The target is sirohydrochlorin cobaltochelatase from Apatococcus, possibly a single domain of it.

Target sequence: MAPAEGQASPAAPGETAVVVVDHGSRRSEANDMLFDFVELYRRQTGRSMVEGAHMELASPSIADAISKCADAGAKHIIIAPYFLSRGRHIQEDIPRMVQEAAEKHPGISCRIAKPIGIDNLMADLIEKRVQDASEA

Starting minibinder sequence: QIVVFRIGLLTPAQKREARRLLRRVRRNPGSRRARAAAARFLRQVARAQGYTNEEDQASYAQSALNWGRRNLRRQ

All structures and binding effects described here are computed predictions, not experimental measurements.

## Trial 1: Strand, loop and helix

The I2F+F5Y+W67N+R70I variant is predicted to bind the target far less avidly than its parent, the starting design. In the parent, binder Ile2 packs against target Pro95 and Ile112 and pairs backbones with Ile112. The binder's Phe5 backbone hydrogen-bonds to target Gln99, Trp67 rests on that glutamine, and Arg70 hydrogen-bonds to it while lying against target Arg96. The variant has no reliable pose, and the loss cannot be assigned to any one change.

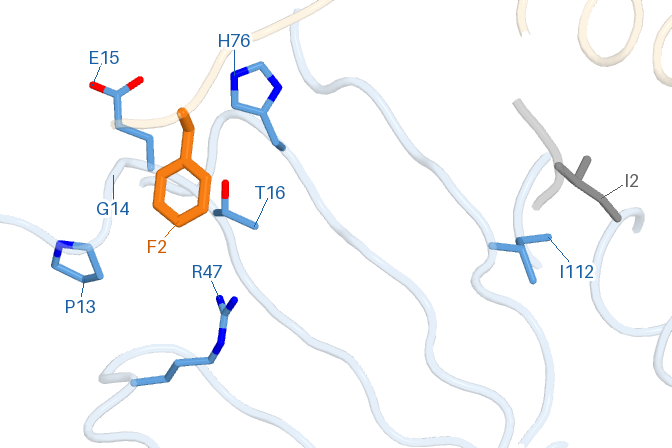
I2F near target Ile112, with the variant laid onto the parent's pose; the old side chain is gray, the new one orange and target residues blue. Only one of the repeated predictions is pictured each time, with dashes for its possible hydrogen bonds; a bond that most other predictions lack is treated as absent in the text.

## Trial 2: A charge at position 53

With N53E, affinity for the target will probably decrease. Binder Asn53 sits in a loop and makes no lasting contact with the target, and the glutamate variant cannot be placed with confidence. The contacts do not explain this result.

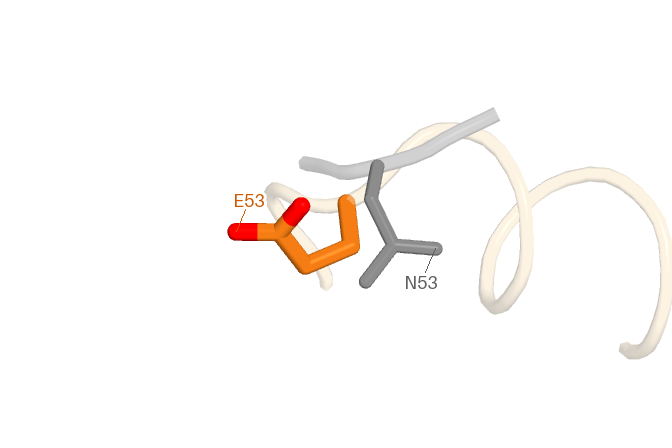
N53E, with no target residue close enough to draw.

## Trial 3: A side chain at position 8

Predicted binding strength for G8E is lower than for the parent. The backbone of binder Gly8 hydrogen-bonds to target Glu103, whereas the variant yields no dependable pose. Glutamate would bring a negative charge close to that acid and restrict a backbone that glycine leaves flexible. Either effect could be responsible.

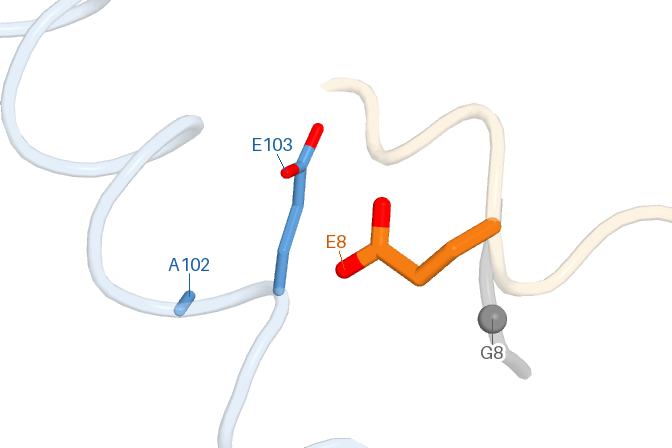
G8E beside target Ala102 and Glu103.

## Trial 4: Leucine at position 5

The F5L variant is likely to bind far less avidly than the parent, and its placement is uncertain. Binder Phe5 contacts target Gln99 through its backbone, which leucine could equally supply. The ring may therefore matter indirectly, perhaps by packing within the binder to hold this loop in shape.

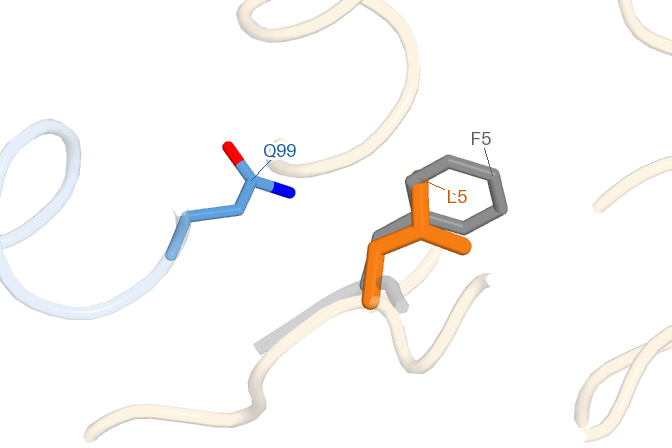
L5 of the F5L variant, laid onto the parent's pose, near target Gln99.

## Trial 5: Proline in the loop

With I7P, affinity is expected to increase greatly. Binder Ile7 offers a backbone hydrogen bond to target Glu103, while Pro7 instead packs against target Gln99 and Glu103. Neighbouring binder Arg6 gains a salt bridge to Glu103. Binder Ile2 loses its packing on target Pro95 and Ile112, and Phe5 loses its bond to Gln99.

Proline has no backbone NH to donate, but its ring limits the loop's motion and can lie against the nonpolar stems of polar side chains. A loop already set in a suitable shape plausibly outweighs the lost contacts. I7P is carried forward.

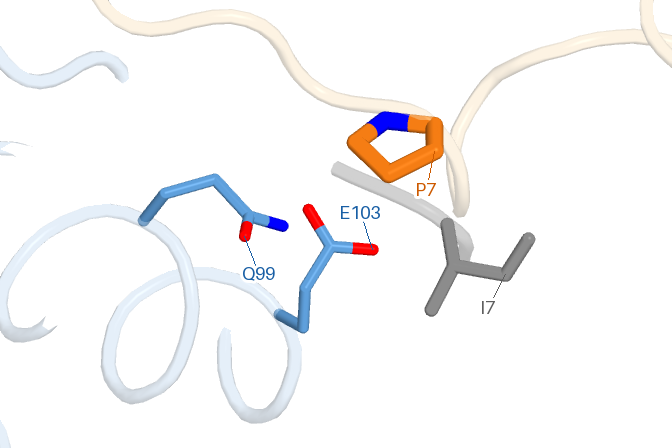
I7P beside target Gln99 and Glu103.

## Trial 6: Tryptophan in the strand

Computed binding strength for I2W falls far below that of the parent. In this parent, binder Ile2 makes a backbone hydrogen bond with target Ile112, and no trustworthy pose emerges with tryptophan. Isoleucine's branched side chain favors a strand, while a bulky indole may not fit where the two backbones meet. That reading also fits trial 1, which includes phenylalanine here.

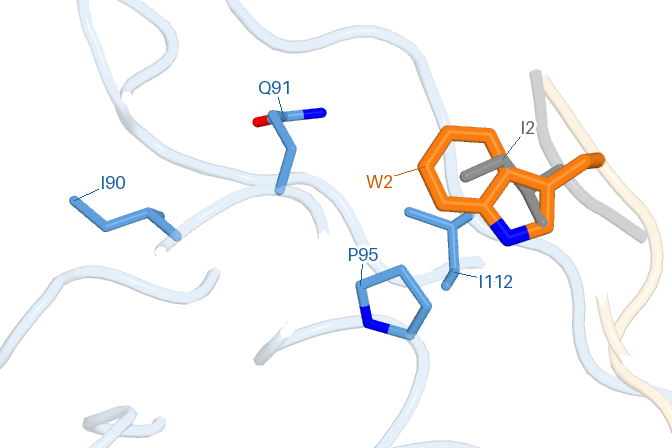
I2W among target Ile90, Gln91, Pro95 and Ile112.

## Trial 7: Arginine at position 7

The P7R variant is predicted to bind much less avidly than the parent. Binder Pro7 lies against target Gln99 and Glu103. Arginine could in principle pair with that glutamate, but the variant has no well-defined pose. Together with the earlier isoleucine, this suggests that a compact, rigid residue is worth more here than length or complementary charge.

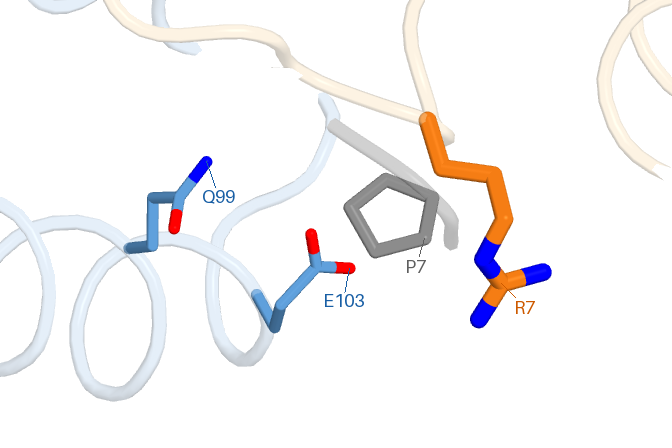
P7R near target Gln99 and Glu103.

## Trial 8: Asparagine at position 6

With R6N, affinity will probably increase. Binder Arg6 hydrogen-bonds to the backbone of target Ala102, His105 and Ile108, packs on Ala102 and forms a salt bridge with Glu103. Asn6 keeps those hydrogen bonds and rests against Glu103, without the charge pairing.

Elsewhere, binder Gln1 gains packing on target Ala113, and Ile2 returns to target Pro95 and Ile112. Binder Pro7 leaves target Gln99, Gly8 loses its bond to Glu103, and Leu9 no longer packs on target Pro106. A short amide may satisfy the backbone at the end of the target's helix with less flexibility to give up, letting the binder's strand settle closer. R6N joins I7P in the parent.

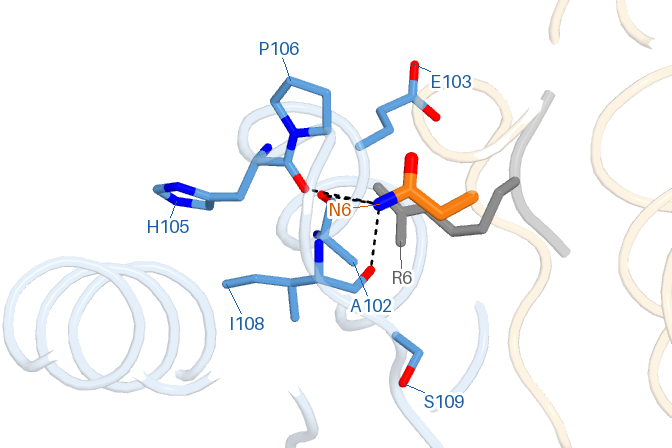
R6N among target Ala102, Glu103, His105 and Ile108.

## Trial 9: Asparagine at position 5

Modelled binding strength for F5N is far lower than for the parent. Binder Phe5 again has its backbone bond to target Gln99 in this parent, but the asparagine variant finds no convincing pose. Since a small polar residue fares poorly, as nonpolar leucine does, the position seems to depend on the size or shape of the phenyl ring.

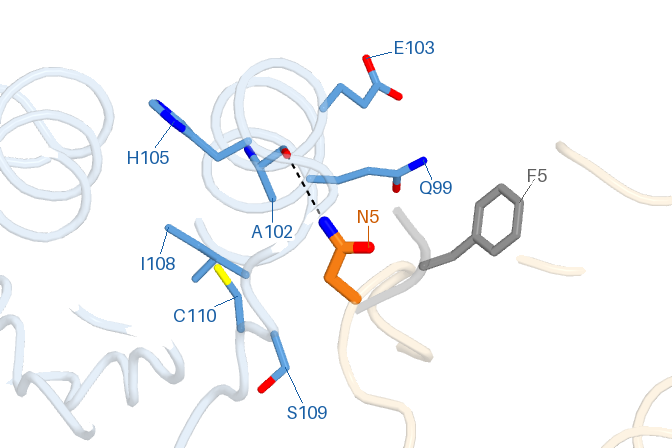
F5N near target Gln99, Ala102, Glu103 and Cys110.

## Trial 10: Positions 2, 3, 9 and 70

The I2V+V3Q+L9R+R70D variant is likely to bind far less avidly than the parent. Binder Val2 keeps the backbone bond and packing with target Ile112 but does not reach Pro95. Binder Gln3 packs on target Arg111, which Val3 only grazes. Binder Arg9 retains Leu9's contact with target Ile108 and Ser109 but misses Gly107.

Binder Asp70 gives up Arg70's contacts with target Arg96 and Gln99, and the backbone of binder Ser63 also lets go of Gln99. The binder's helix appears to lose part of its hold, though no change is isolated.

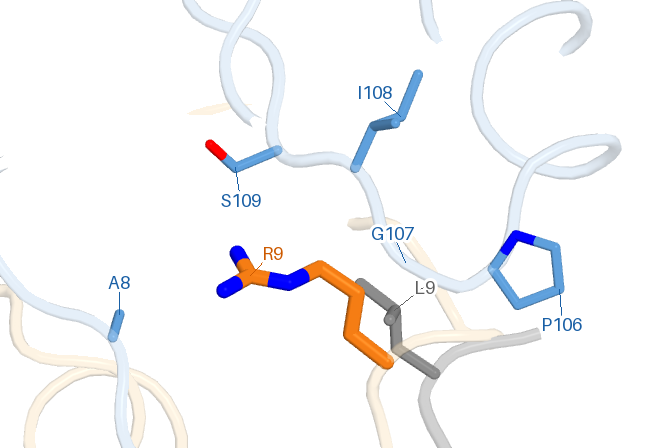
L9R beside target Pro106, Gly107, Ile108 and Ser109.

## Trial 11: Position 7 and the third helix

With P7A+S59V+W67F+R70M, predicted affinity drops sharply, and the complex cannot be modelled reliably. In the parent, binder Pro7 packs on target Glu103, Trp67 packs on Gln99 and hydrogen-bonds to Glu103, and Arg70 engages Arg96 and Gln99. Binder Ser59 makes no stable contact. Alanine relaxes the loop, while phenylalanine and methionine remove hydrogen-bond donors, so several causes are plausible.

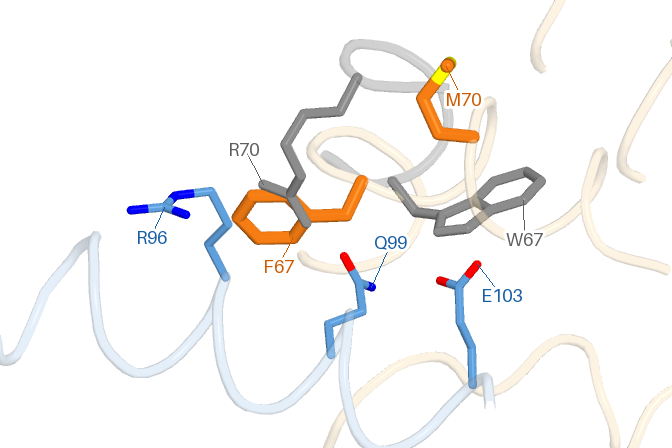
W67F and R70M near target Arg96, Gln99 and Glu103, with the variant laid onto the parent's pose.

## Trial 12: Methionine at position 70

Binding strength for R70M alone is computed to be lower than for the parent. Binder Met70 still packs against target Arg96 but cannot reproduce arginine's hydrogen bond to Gln99. The polar tip thus appears to contribute something beyond the long stem. The loss is smaller than in trial 11, suggesting that the other changes there add to it.

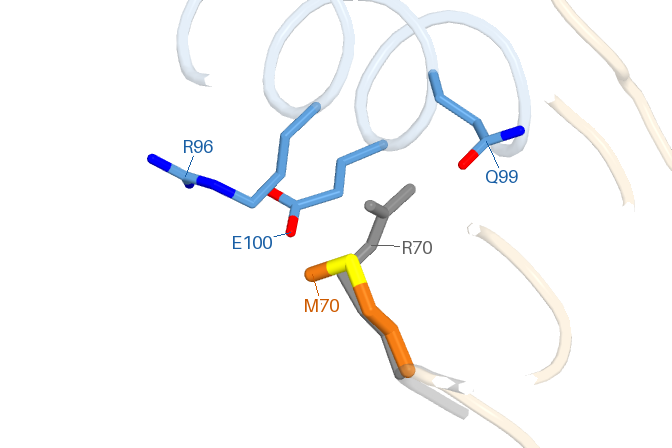
R70M beside target Arg96, Gln99 and Glu100.

## Trial 13: Proline at position 54

The E54P variant is expected to bind about as well as the parent. Neither residue makes a sustained contact with the target. Position 54 lies at the start of the binder's third helix, where proline is often tolerated because the first turn does not need its backbone NH. The change is not kept.

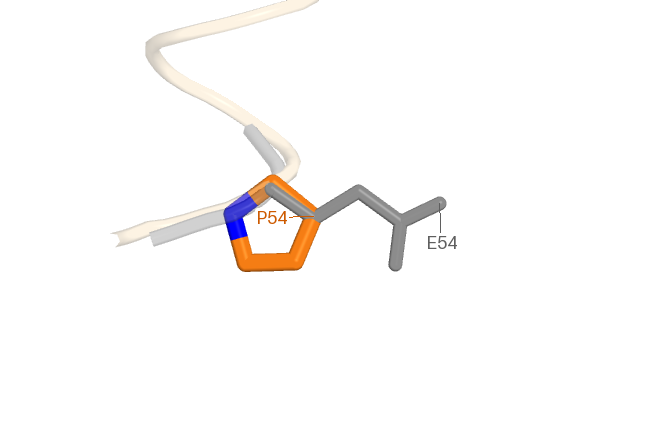
E54P, with no target residue near enough to show.

## Trial 14: Positions 1, 9, 56 and 70

With Q1E+L9Y+D56T+R70K, affinity will probably decrease a great deal. Binder Glu1 trades packing on target Ala113 for a salt bridge with Arg111, while Thr56 loses Asp56's bridge to that same arginine. Binder Tyr9 keeps the packing along target Gly107 to Ser109 and adds a backbone bond with Pro106. Binder Lys70 pairs with target Glu100 but leaves Arg96 and Gln99. Binder Asn6 gains contact with target Ala102, and Pro7 loses Glu103.

The new polar contacts do not rescue the design, perhaps because exposed salt bridges compete with water and repay little of the lost packing. The individual effects remain unresolved.

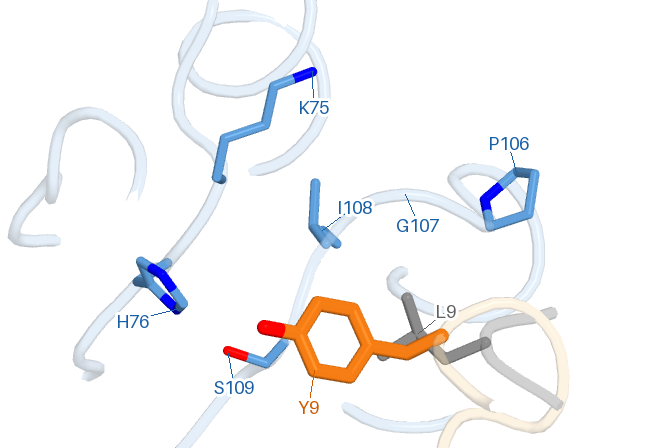
L9Y beside target Pro106, Gly107, Ile108 and Ser109.

## Trial 15: Positions 4, 9, 56 and 70

Predicted binding strength for V4A+L9A+D56L+R70K is far below the parent's, with no credible pose. Binder Val4 pairs backbones with target Cys110 and packs among Val98, Gln99, Cys110 and Ile112, while Leu9 covers target Gly107 to Ser109. Alanines would fill less of both sites. The variant also removes binder Asp56's charge opposite target Arg111 and replaces Arg70 at target Arg96 and Gln99, so the alanines cannot be singled out.

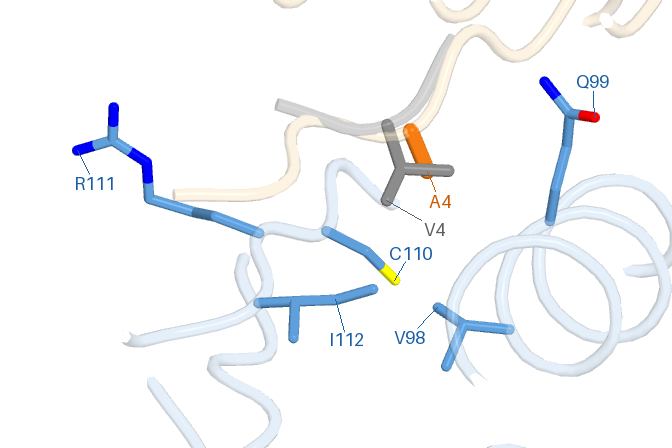
V4A among target Val98, Gln99, Cys110 and Ile112, with the variant laid onto the parent's pose.

## Trial 16: Histidine at position 5

The F5H variant is likely to bind much less avidly than the parent. Binder His5 preserves the backbone bond to target Gln99, and the only contact lost is between binder Gln1 and target Ala113. That hardly explains so large a drop. Taken with leucine and asparagine, histidine suggests that the binder needs a ring that is both large and nonpolar, possibly for its own packing.

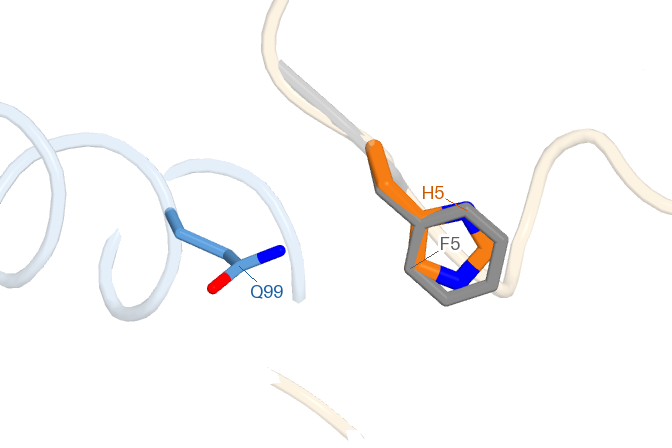
F5H near target Gln99.

## Trial 17: Positions 37, 53, 60 and 65

With A37E+N53E+Y60L+L65F, affinity is predicted to increase. None of these binder positions holds a steady contact with the target before or after, and binder Gln1 loses its packing on target Ala113. The contacts give no reason for the gain, which may come from how the binder's helices pack together.

N53E is unfavorable alone in trial 2, on an earlier parent, so its effect may depend on context or be outweighed here. All four changes are carried forward, with the credit left undivided.

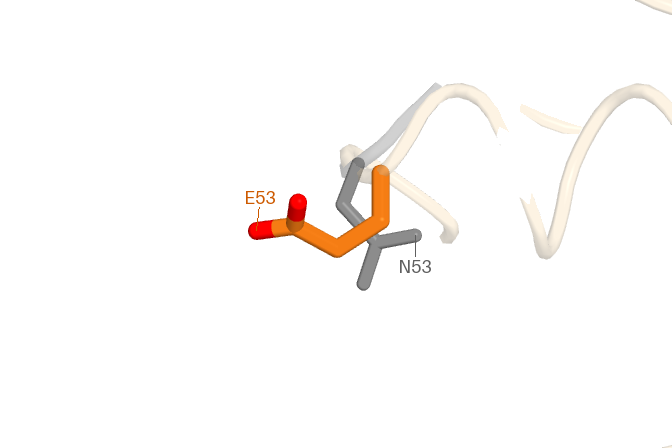
N53E in the combined variant, with no target residue within drawing range.

## Trial 18: Isoleucine at position 9

Modelled binding strength for L9I is lower than for the parent. Both residues pack on target Gly107, Ile108 and Ser109, but binder Ile9 lacks the backbone hydrogen bond that Leu9 makes with target Pro106 in this parent. Branching close to the backbone may push the loop out of alignment. Tyrosine, which does not branch there, makes that bond in trial 14.

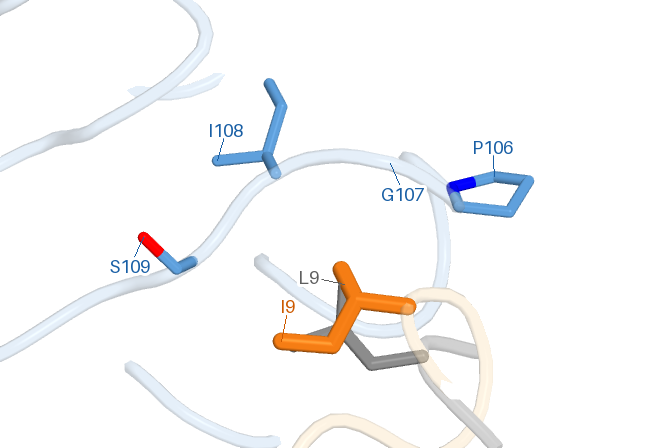
L9I beside target Pro106, Gly107, Ile108 and Ser109.

## Trial 19: Leucine at position 56

The D56L variant is expected to bind far less avidly than the parent, and its pose is unresolved. Binder Asp56 has no persistent target contact in this parent, so a broken contact cannot account for the result. It bridges to target Arg111 in earlier parents, however, and may still provide a favorable nearby charge or stabilize the start of its helix. Both ideas fit the combined variants with threonine or leucine here.

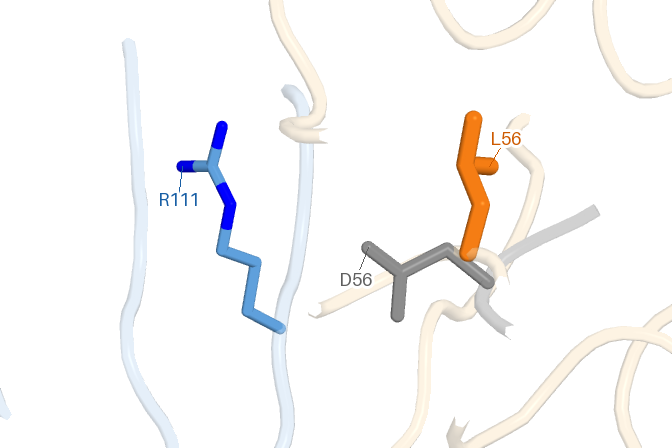
D56L near target Arg111.

## The resulting design

The best design overall comes from trial 17 and carries R6N+I7P+A37E+N53E+Y60L+L65F. It is predicted to bind far better than the starting design, with a confidently modelled interface.

Final minibinder sequence: QIVVFNPGLLTPAQKREARRLLRRVRRNPGSRRARAEAARFLRQVARAQGYTEEEDQASLAQSAFNWGRRNLRRQ

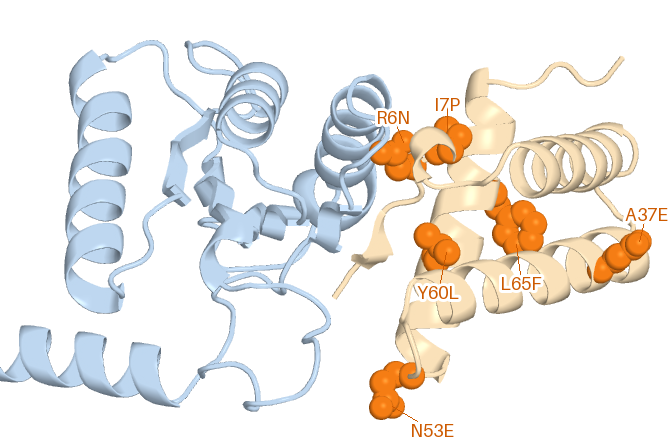
The whole final complex, with the target pale blue, the binder pale orange and side chains that differ from the start as orange spheres.

## What the target wants

The predictions favor a binder strand paired with the target's backbone at Cys110 and Ile112, carrying compact, branched nonpolar side chains. Binder Ile2 packs on target Ile112, and Val4 fits among target Val98, Gln99, Cys110 and Ile112. Tryptophan at position 2 is disfavored, while the evidence against smaller residues at either position comes only from combined changes.

In the following loop, the predictions favor a short hydrogen-bonding side chain and a constrained backbone. Binder Asn6 bonds to the backbone of target Ala102, His105 and Ile108, and Pro7 rests on target Glu103. Binder Leu9 covers target Gly107 to Ser109 while its backbone bonds to Pro106. Arginine at position 7, glutamate at 8 and isoleucine at 9 are best avoided.

On the binder's third helix, large side chains that both pack and donate hydrogen bonds appear preferred. Trp67 engages target Gln99 and Glu103, and Arg70 engages target Arg96 and Gln99, although only Arg70 is tested alone. From the loop before this helix, binder Tyr51 packs on target Arg111.

The predictions also favor keeping binder Phe5 and Asp56, even though neither side chain has a steady target contact in the final model. They give no support to trading established packing for new surface salt bridges.